The target is a bacterial HIT domain-containing protein, and the binder is a nanobody. The site spans the target's N-terminal helix and following loop, a neighboring pocket lined by strands and loops, and part of its C-terminal region.

Target sequence: MNNCMICERIEWIKAGKNPYFVRELNTGYVVIGDHQRIKGYTLFLCKEHATELHFLEPGFRMEFLREMSLVAEAVYNTFRPDKLNYELLGAGTGRHMHWHIFPRRTGDTPAGGPVWSLGAELFEEKYLPGKEELEDLKTQLNRELDKLLMQ

Starting nanobody: EVQLVESGGGVVQPGRSLRLSCAASGFIGFIGTMHWVRQAPGKGLEWIGNIGVVGRTNYNPSLKSLVTISRDDSTNTLYLQMNSLRAEDTAIYYCAREEHHWLDEDVVTISWGKGTLVTVSS

The two are predicted to dock like this:
Amino acid sequence: MNNCMICERIEWIKAGKNPYFVRELNTGYVVIGDHQRIKGYTLFLCKEHATELHFLEPGFRMEFLREMSLVAEAVYNTFRPDKLNYELLGAGTGRHMHWHIFPRRTGDTPAGGPVWSLGAELFEEKYLPGKEELEDLKTQLNRELDKLLMQ
Amino acid sequence: EVQLVESGGGVVQPGRSLRLSCAASGFIGFIGTMHWVRQAPGKGLEWIGNIGVVGRTNYNPSLKSLVTISRDDSTNTLYLQMNSLRAEDTAIYYCAREEHHWLDEDVVTISWGKGTLVTVSS
Repeated sequence: MNNCMICERIEWIKAGKNPYFVRELNTGYVVIGDHQRIKGYTLFLCKEHATELHFLEPGFRMEFLREMSLVAEAVYNTFRPDKLNYELLGAGTGRHMHWHIFPRRTGDTPAGGPVWSLGAELFEEKYLPGKEELEDLKTQLNRELDKLLMQ
Repeated sequence: EVQLVESGGGVVQPGRSLRLSCAASGFIGFIGTMHWVRQAPGKGLEWIGNIGVVGRTNYNPSLKSLVTISRDDSTNTLYLQMNSLRAEDTAIYYCAREEHHWLDEDVVTISWGKGTLVTVSS
């Protein structure tokens, strides 16, 4: 069985069946996070099936980090948060590197804690964007990516 | 809210074939991985198989030659084709939807249908 959630999501992108897909870059794929409790939650999925930055070839590693920062800038410009949180986490089937980019706003969690402090609330069905909202999120983010990639 | 509605159950003679359907609605985004599970009277749950987003199927080895799972993404419908039915196939048949969440930990949510009864009897 496929043991990598990130590889599976990339397989869906390649088959044209991932509705959260925004853009392919040189080193990764930009996708909208499934639940939008923190509106604008975006991920950058590494093309290489690797668990650590230092396992990547040095040239690819530097480009992966450069592209992640470019995606983060697009997220910032699109969603205009008070602060971005950048998280490179992994466990279980999610050990393949993927950046979480959270556009944070004052008061969005109890006591200003990390997004994960919300627990099960993060996965409540009401935070799944509808089809029109999802397309709007993707369009806005892709417009900013277009601008940044032309510089 | 997600709703999974099975249909196609009923009384069927031994040796015949039957196709069950599972219509999915009320979800946001795409369906994801779908499963068929059954429960015979007085027994526990028995996993039949699943089908992924790109159509890859996996089956319980003991049932592999008797069943086929398919999906129609245009109607969001999951199918279970069962052949050469026997009395031991009498059960309530459920479909289930599997969701994975973006987390540091491996979190999976399962949504279940209400089931459809299949009775194999002369």

All structures and effects on binding are computed, not measured. Numbering is sequential along each chain and follows no antibody scheme. Edits are always in the nanobody, and each mutant is compared with its parent, the best design so far.

## Mutant 1

Against the parent, V53Y+D106Q likely loses on predicted binding. CDR2 Val53 rests against target Trp12 and Lys17, while CDR3 Asp106 only grazes target Gly92 and Thr93. The mutant cannot be placed reliably, so the cause is unclear.

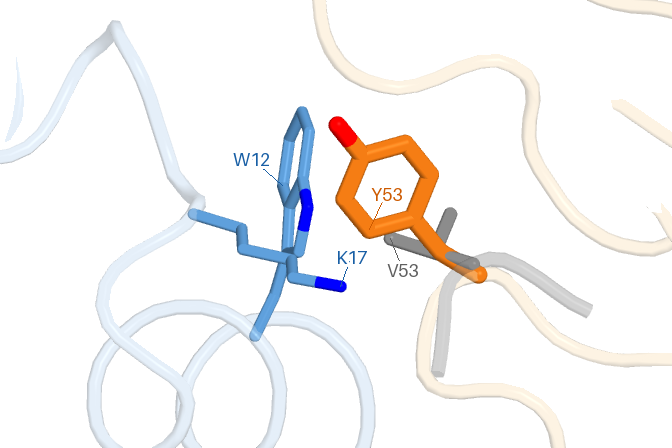
V53Y beside target Trp12 and Lys17, with the old side chain gray, the new one orange and target residues blue. Each close-up shows one of several predicted models, with close polar atoms joined by dashes; the text goes by what most predictions agree on, which may be fewer bonds.

## Mutant 2

In a word, the prediction for F30M+V53W is worse. CDR1 Phe30 originally lies against target Trp12, Pro19 and Tyr20. The new pose is uncertain, and either the lost ring at position 30 or the added bulk at 53 could be responsible.

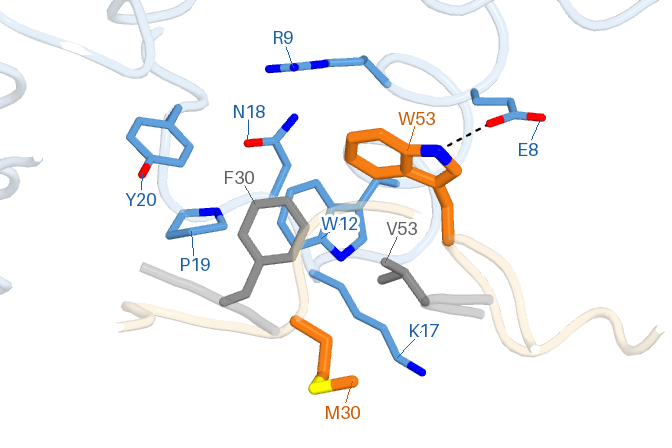
F30M+V53W near target Trp12, Lys17, Pro19 and Tyr20.

## Mutant 3

Applied to the parent, V53L+V54R disfavors modelled binding. CDR2 Val54 touches target Glu11, so arginine might plausibly form a salt bridge there, but no dependable pose emerges to support this.

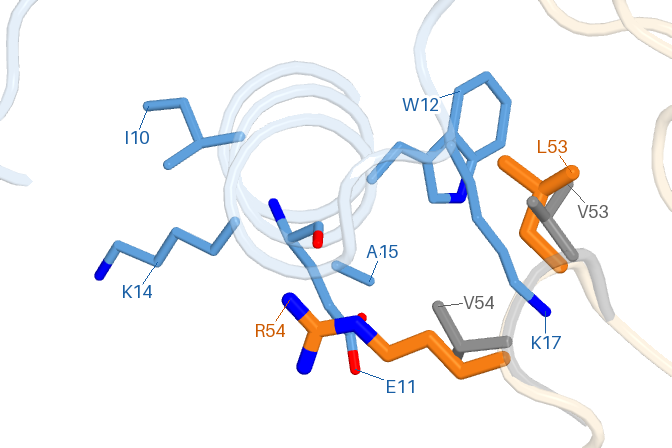
V53L+V54R laid onto the parent's pose, near target Glu11, Trp12 and Lys17.

## Mutant 4

It would seem that T33Y+V54Y leaves predicted affinity lower. CDR1 Thr33 skims target Glu8, on the same helix that binder Val54 meets. Tyrosines may crowd this helix, although their placement is unresolved.

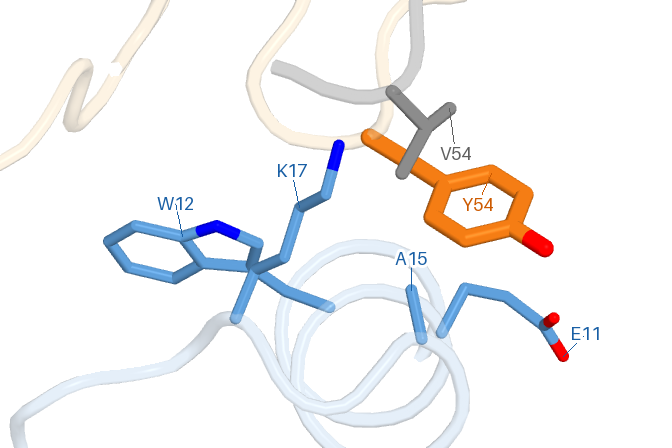
V54Y with target Glu11, Trp12, Ala15 and Lys17.

## Mutant 5

W102L+D104Y appears to boost computed binding and becomes the parent. In CDR3, Trp102 fills the pocket formed by target Met5, Arg9, Asp34, Tyr41, Leu43, Leu45 and His98. The smaller Leu102 keeps Met5, Arg9 and Leu43, with a backbone hydrogen bond to Asp34.

Binder Asp104 meets target Leu89 and the Ala91 backbone, whereas Tyr104 lies against target Trp116, a nonpolar surface that may suit a ring better than a charge. Elsewhere, binder Val54, His101 and Val107 gain target Trp12, His35 and Phe123, respectively. This comparison does not separate the two edits.

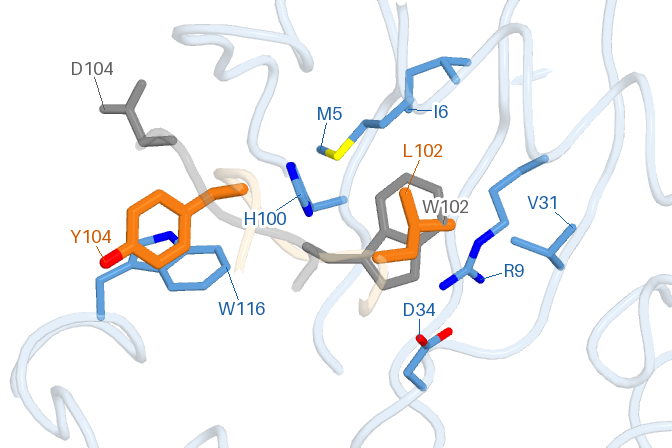
W102L+D104Y among target Met5, Arg9, Asp34 and Trp116.

## Mutant 6

L103Q+Y104I likely ties with the parent on predicted binding and is not kept. In CDR3, Gln103 retains leucine's contact with target Phe123 and adds a hydrogen bond to target His35. Ile104 covers target Leu89 as well as Trp116. The extra contacts bring no net gain, though opposing effects could be cancelling.

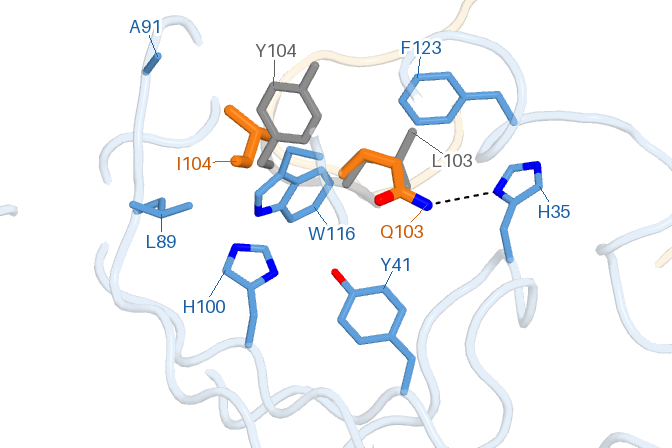
L103Q+Y104I with target His35, Leu89, Trp116 and Phe123.

## Mutant 7

The computed verdict on I28V+L102P is far worse, with no trustworthy pose. Proline lacks an amide hydrogen and constrains the loop, so it could disrupt the backbone hydrogen bond between binder Leu102 and target Asp34. Shortening CDR1 Ile28, which touches target Glu125 and Leu128, may also contribute.

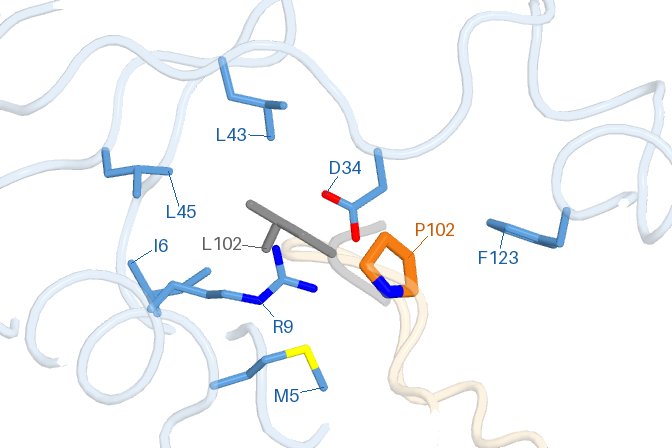
L102P near target Met5, Arg9, Asp34 and Leu43.

## Mutant 8

Applied to the parent, F30L+V107L strongly favors predicted binding, and both edits are carried forward. Leu30 gives up phenylalanine's contacts with target Trp12, Pro19 and Tyr20, while CDR3 Leu107 stays on target Phe123. Binder Phe27 now reaches target Gly130, Lys131 and Leu134. This suggests that CDR1 settles differently, although the contacts do not fully explain so large a gain.

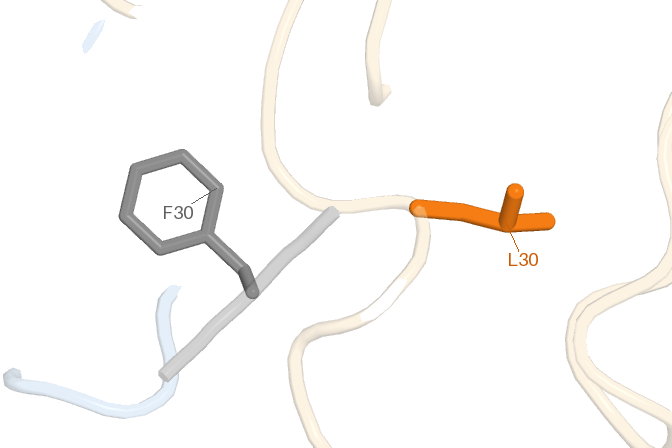
F30L with the old binder laid onto the new pose and no target residue close enough to draw.

## Mutant 9

Y104V seems to leave modelled affinity lower. The parent's Tyr104 now contacts target Leu89 and Trp116 and forms a backbone hydrogen bond with target Ala91. Valine keeps the nonpolar partners but loses that bond, and may be too short to cover the patch well.

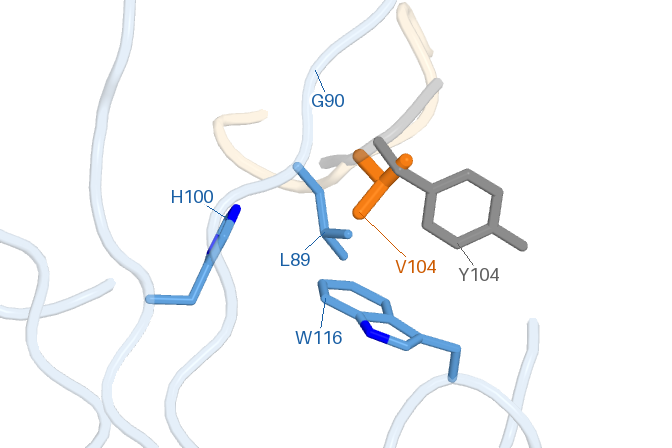
Y104V beside target Leu89 and Trp116.

## Mutant 10

T33V+R56L appears to compromise predicted binding. Val33, like threonine, hardly reaches target Glu8. In CDR2, Leu56 cannot make arginine's salt bridge to target Glu11, and binder Val54 also loses contact with that glutamate. The missing charge pair is the likelier cause, though it is not tested alone.

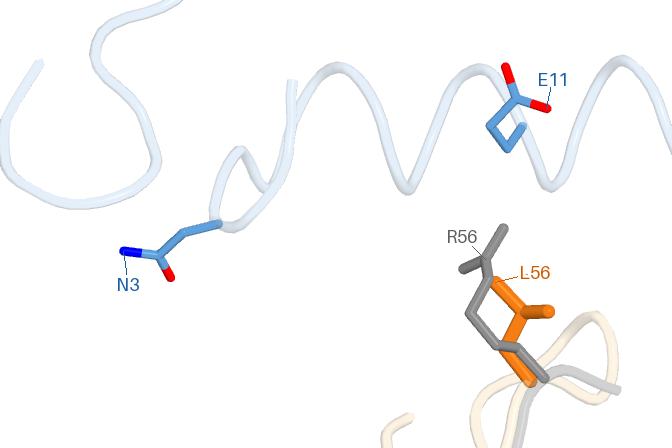
R56L with target Asn3 and Glu11.

## Mutant 11

Against the parent, E99M likely wins on computed binding and is kept. CDR3 Glu99 has no stable partner, whereas Met99 lightly touches target Arg9, Trp12 and Asp34. Removing a negative charge near Asp34 may be what helps. CDR1 contacts also shift: Ile28 takes over target Lys131 and Leu134 from Phe27, and Ile31 gains target Tyr20.

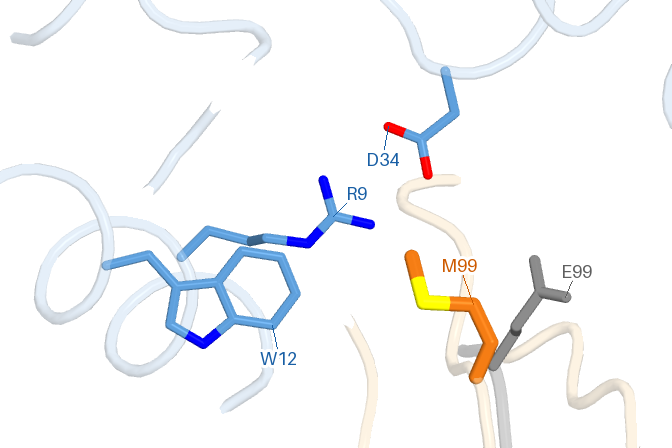
E99M among target Arg9, Trp12 and Asp34.

## Mutant 12

In a word, the reversion L107V is predicted to be neutral, and the parent keeps leucine. Either side chain contacts target Phe123. The tie points to F30L as the main source of the gain in mutant 8, although the background now differs.

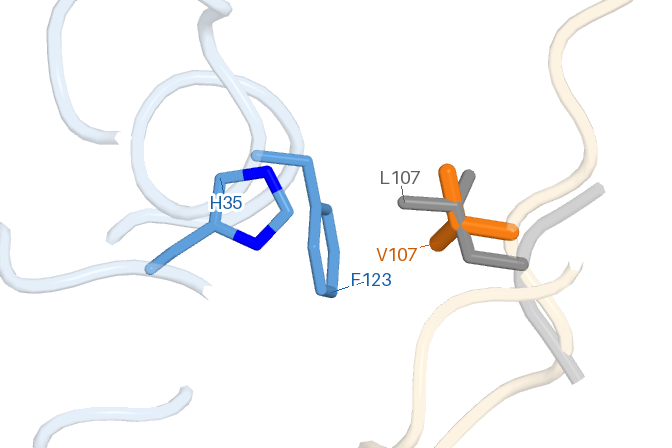
L107V beside target His35 and Phe123.

## Mutant 13

Applied to the parent, I31M+L102W disfavors modelled binding. CDR1 Met31 keeps isoleucine's contacts with target Trp12, Pro19 and Tyr20. Trp102 reaches beyond leucine to target Leu45 and His98. As in mutant 5, the tryptophan design touches more of the pocket yet fares worse, but a second edit again prevents firm attribution.

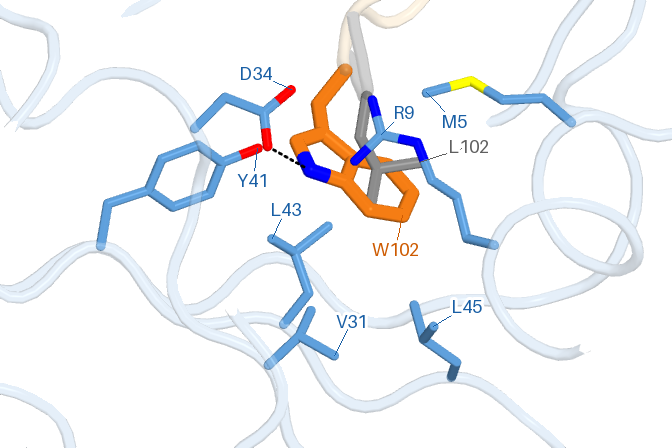
L102W among target Met5, Arg9, Asp34, Leu43 and Leu45.

## Mutant 14

It would seem that V53P+D106S leaves predicted affinity far lower. Pro53 holds target Trp12 but loses Lys17, while Ser106, like aspartate, only brushes target Met5 and Thr93. Proline may distort CDR2, though the lost charge at position 106 could also matter.

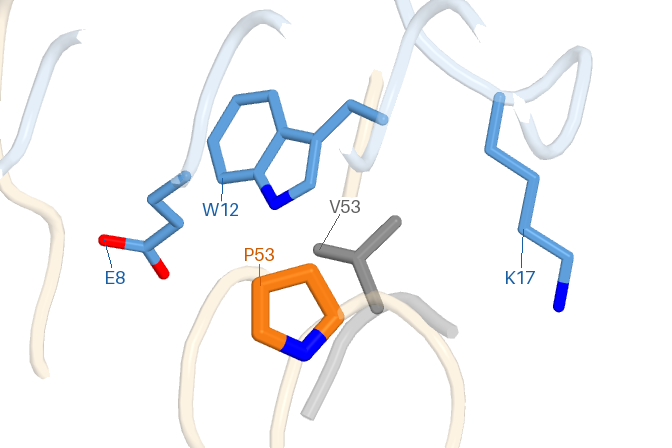
V53P with target Glu8, Trp12 and Lys17.

## Mutant 15

L30F+H100R appears to boost computed binding and becomes the parent. CDR3 Arg100 preserves histidine's backbone hydrogen bond to target Arg9, and its long side chain adds contact with target Met5. Binder Asp106 now hydrogen bonds to the backbone of target Thr93, and binder Ile28 gains target Tyr20. The restored Phe30, like leucine, makes no lasting target contact, so any earlier advantage of leucine seems to depend on context.

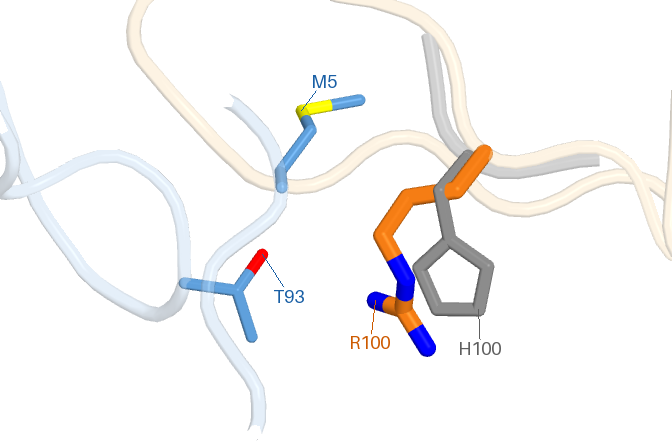
H100R near target Met5 and Thr93.

## Mutant 16

L102I likely ties with the parent on predicted binding and is not carried forward. Isoleucine keeps target Met5 and Leu43 and adds Ile6 and Arg9. However, the backbone hydrogen bond to target Asp34 disappears, and binder Arg100 leaves Met5, so gains and losses may balance.

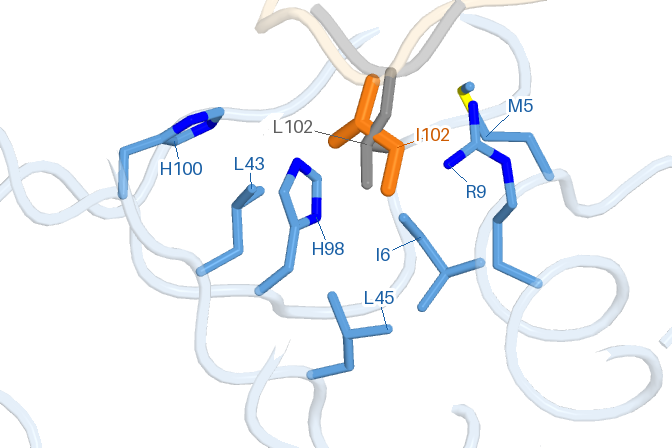
L102I among target Met5, Ile6, Arg9 and Leu43.

## Mutant 17

The prediction for V53I+Y104D is, in a word, worse. Ile53 retains target Trp12 and Lys17 and adds a backbone hydrogen bond to the latter. Asp104 abandons tyrosine's partners, target Leu89 and Trp116, for Phe123. Uncovering that nonpolar patch is a plausible cost, but binder Val54, His101 and Asp106 also lose contacts. A new salt bridge from binder Arg100 to target Glu8 does not compensate.

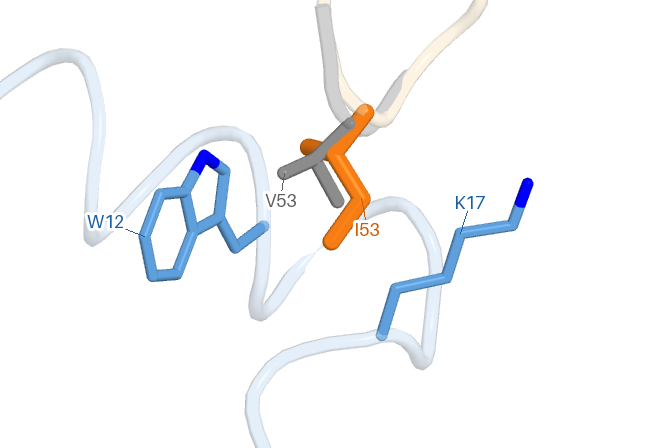
V53I beside target Trp12 and Lys17.

## The resulting design

The best design is mutant 15, predicted to bind far better than the start. It carries E99M+H100R+W102L+D104Y+V107L, all in CDR3.

Final nanobody: EVQLVESGGGVVQPGRSLRLSCAASGFIGFIGTMHWVRQAPGKGLEWIGNIGVVGRTNYNPSLKSLVTISRDDSTNTLYLQMNSLRAEDTAIYYCAREMRHLLYEDLVTISWGKGTLVTVSS

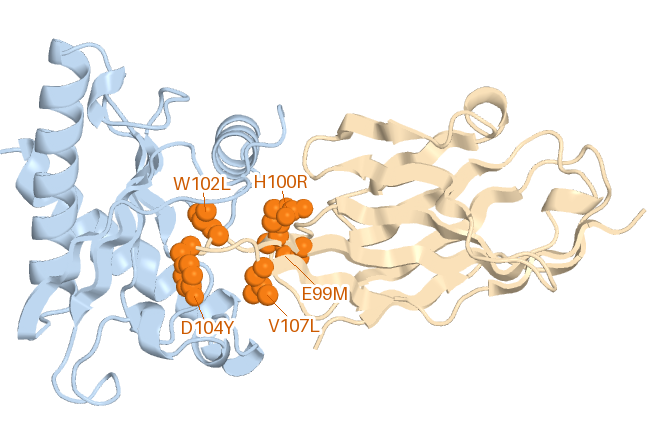
The final complex, with the target pale blue, the binder pale orange and side chains that differ from the start as orange spheres.

The predictions favor a CDR3 that presents nonpolar side chains among well-placed hydrogen bonds. Position 102 suits leucine or isoleucine against target Met5 and Leu43. Position 104 suits tyrosine, or possibly isoleucine, over target Leu89 and Trp116, and methionine is preferred to glutamate at 99, beside target Trp12. Binder Leu103 and either leucine or valine at 107 cover target Phe123, while binder Arg100, His101 and Asp106 hydrogen bond to target Arg9, Asp34 and Thr93, respectively.

Outside CDR3, the favored design places Ile28 and Ile31 on target Pro19 and Tyr20, and compact valines at 53 and 54 on target Trp12. Binder Arg56 and framework Asp73 form salt bridges with target Glu11 and Lys17, respectively.

The predictions argue against shrinking position 104 to valine. On the weaker evidence of paired edits, they also discourage aspartate at 104, proline or tryptophan at 102, replacing Val53, enlarging Val54 and removing the charge of Arg56.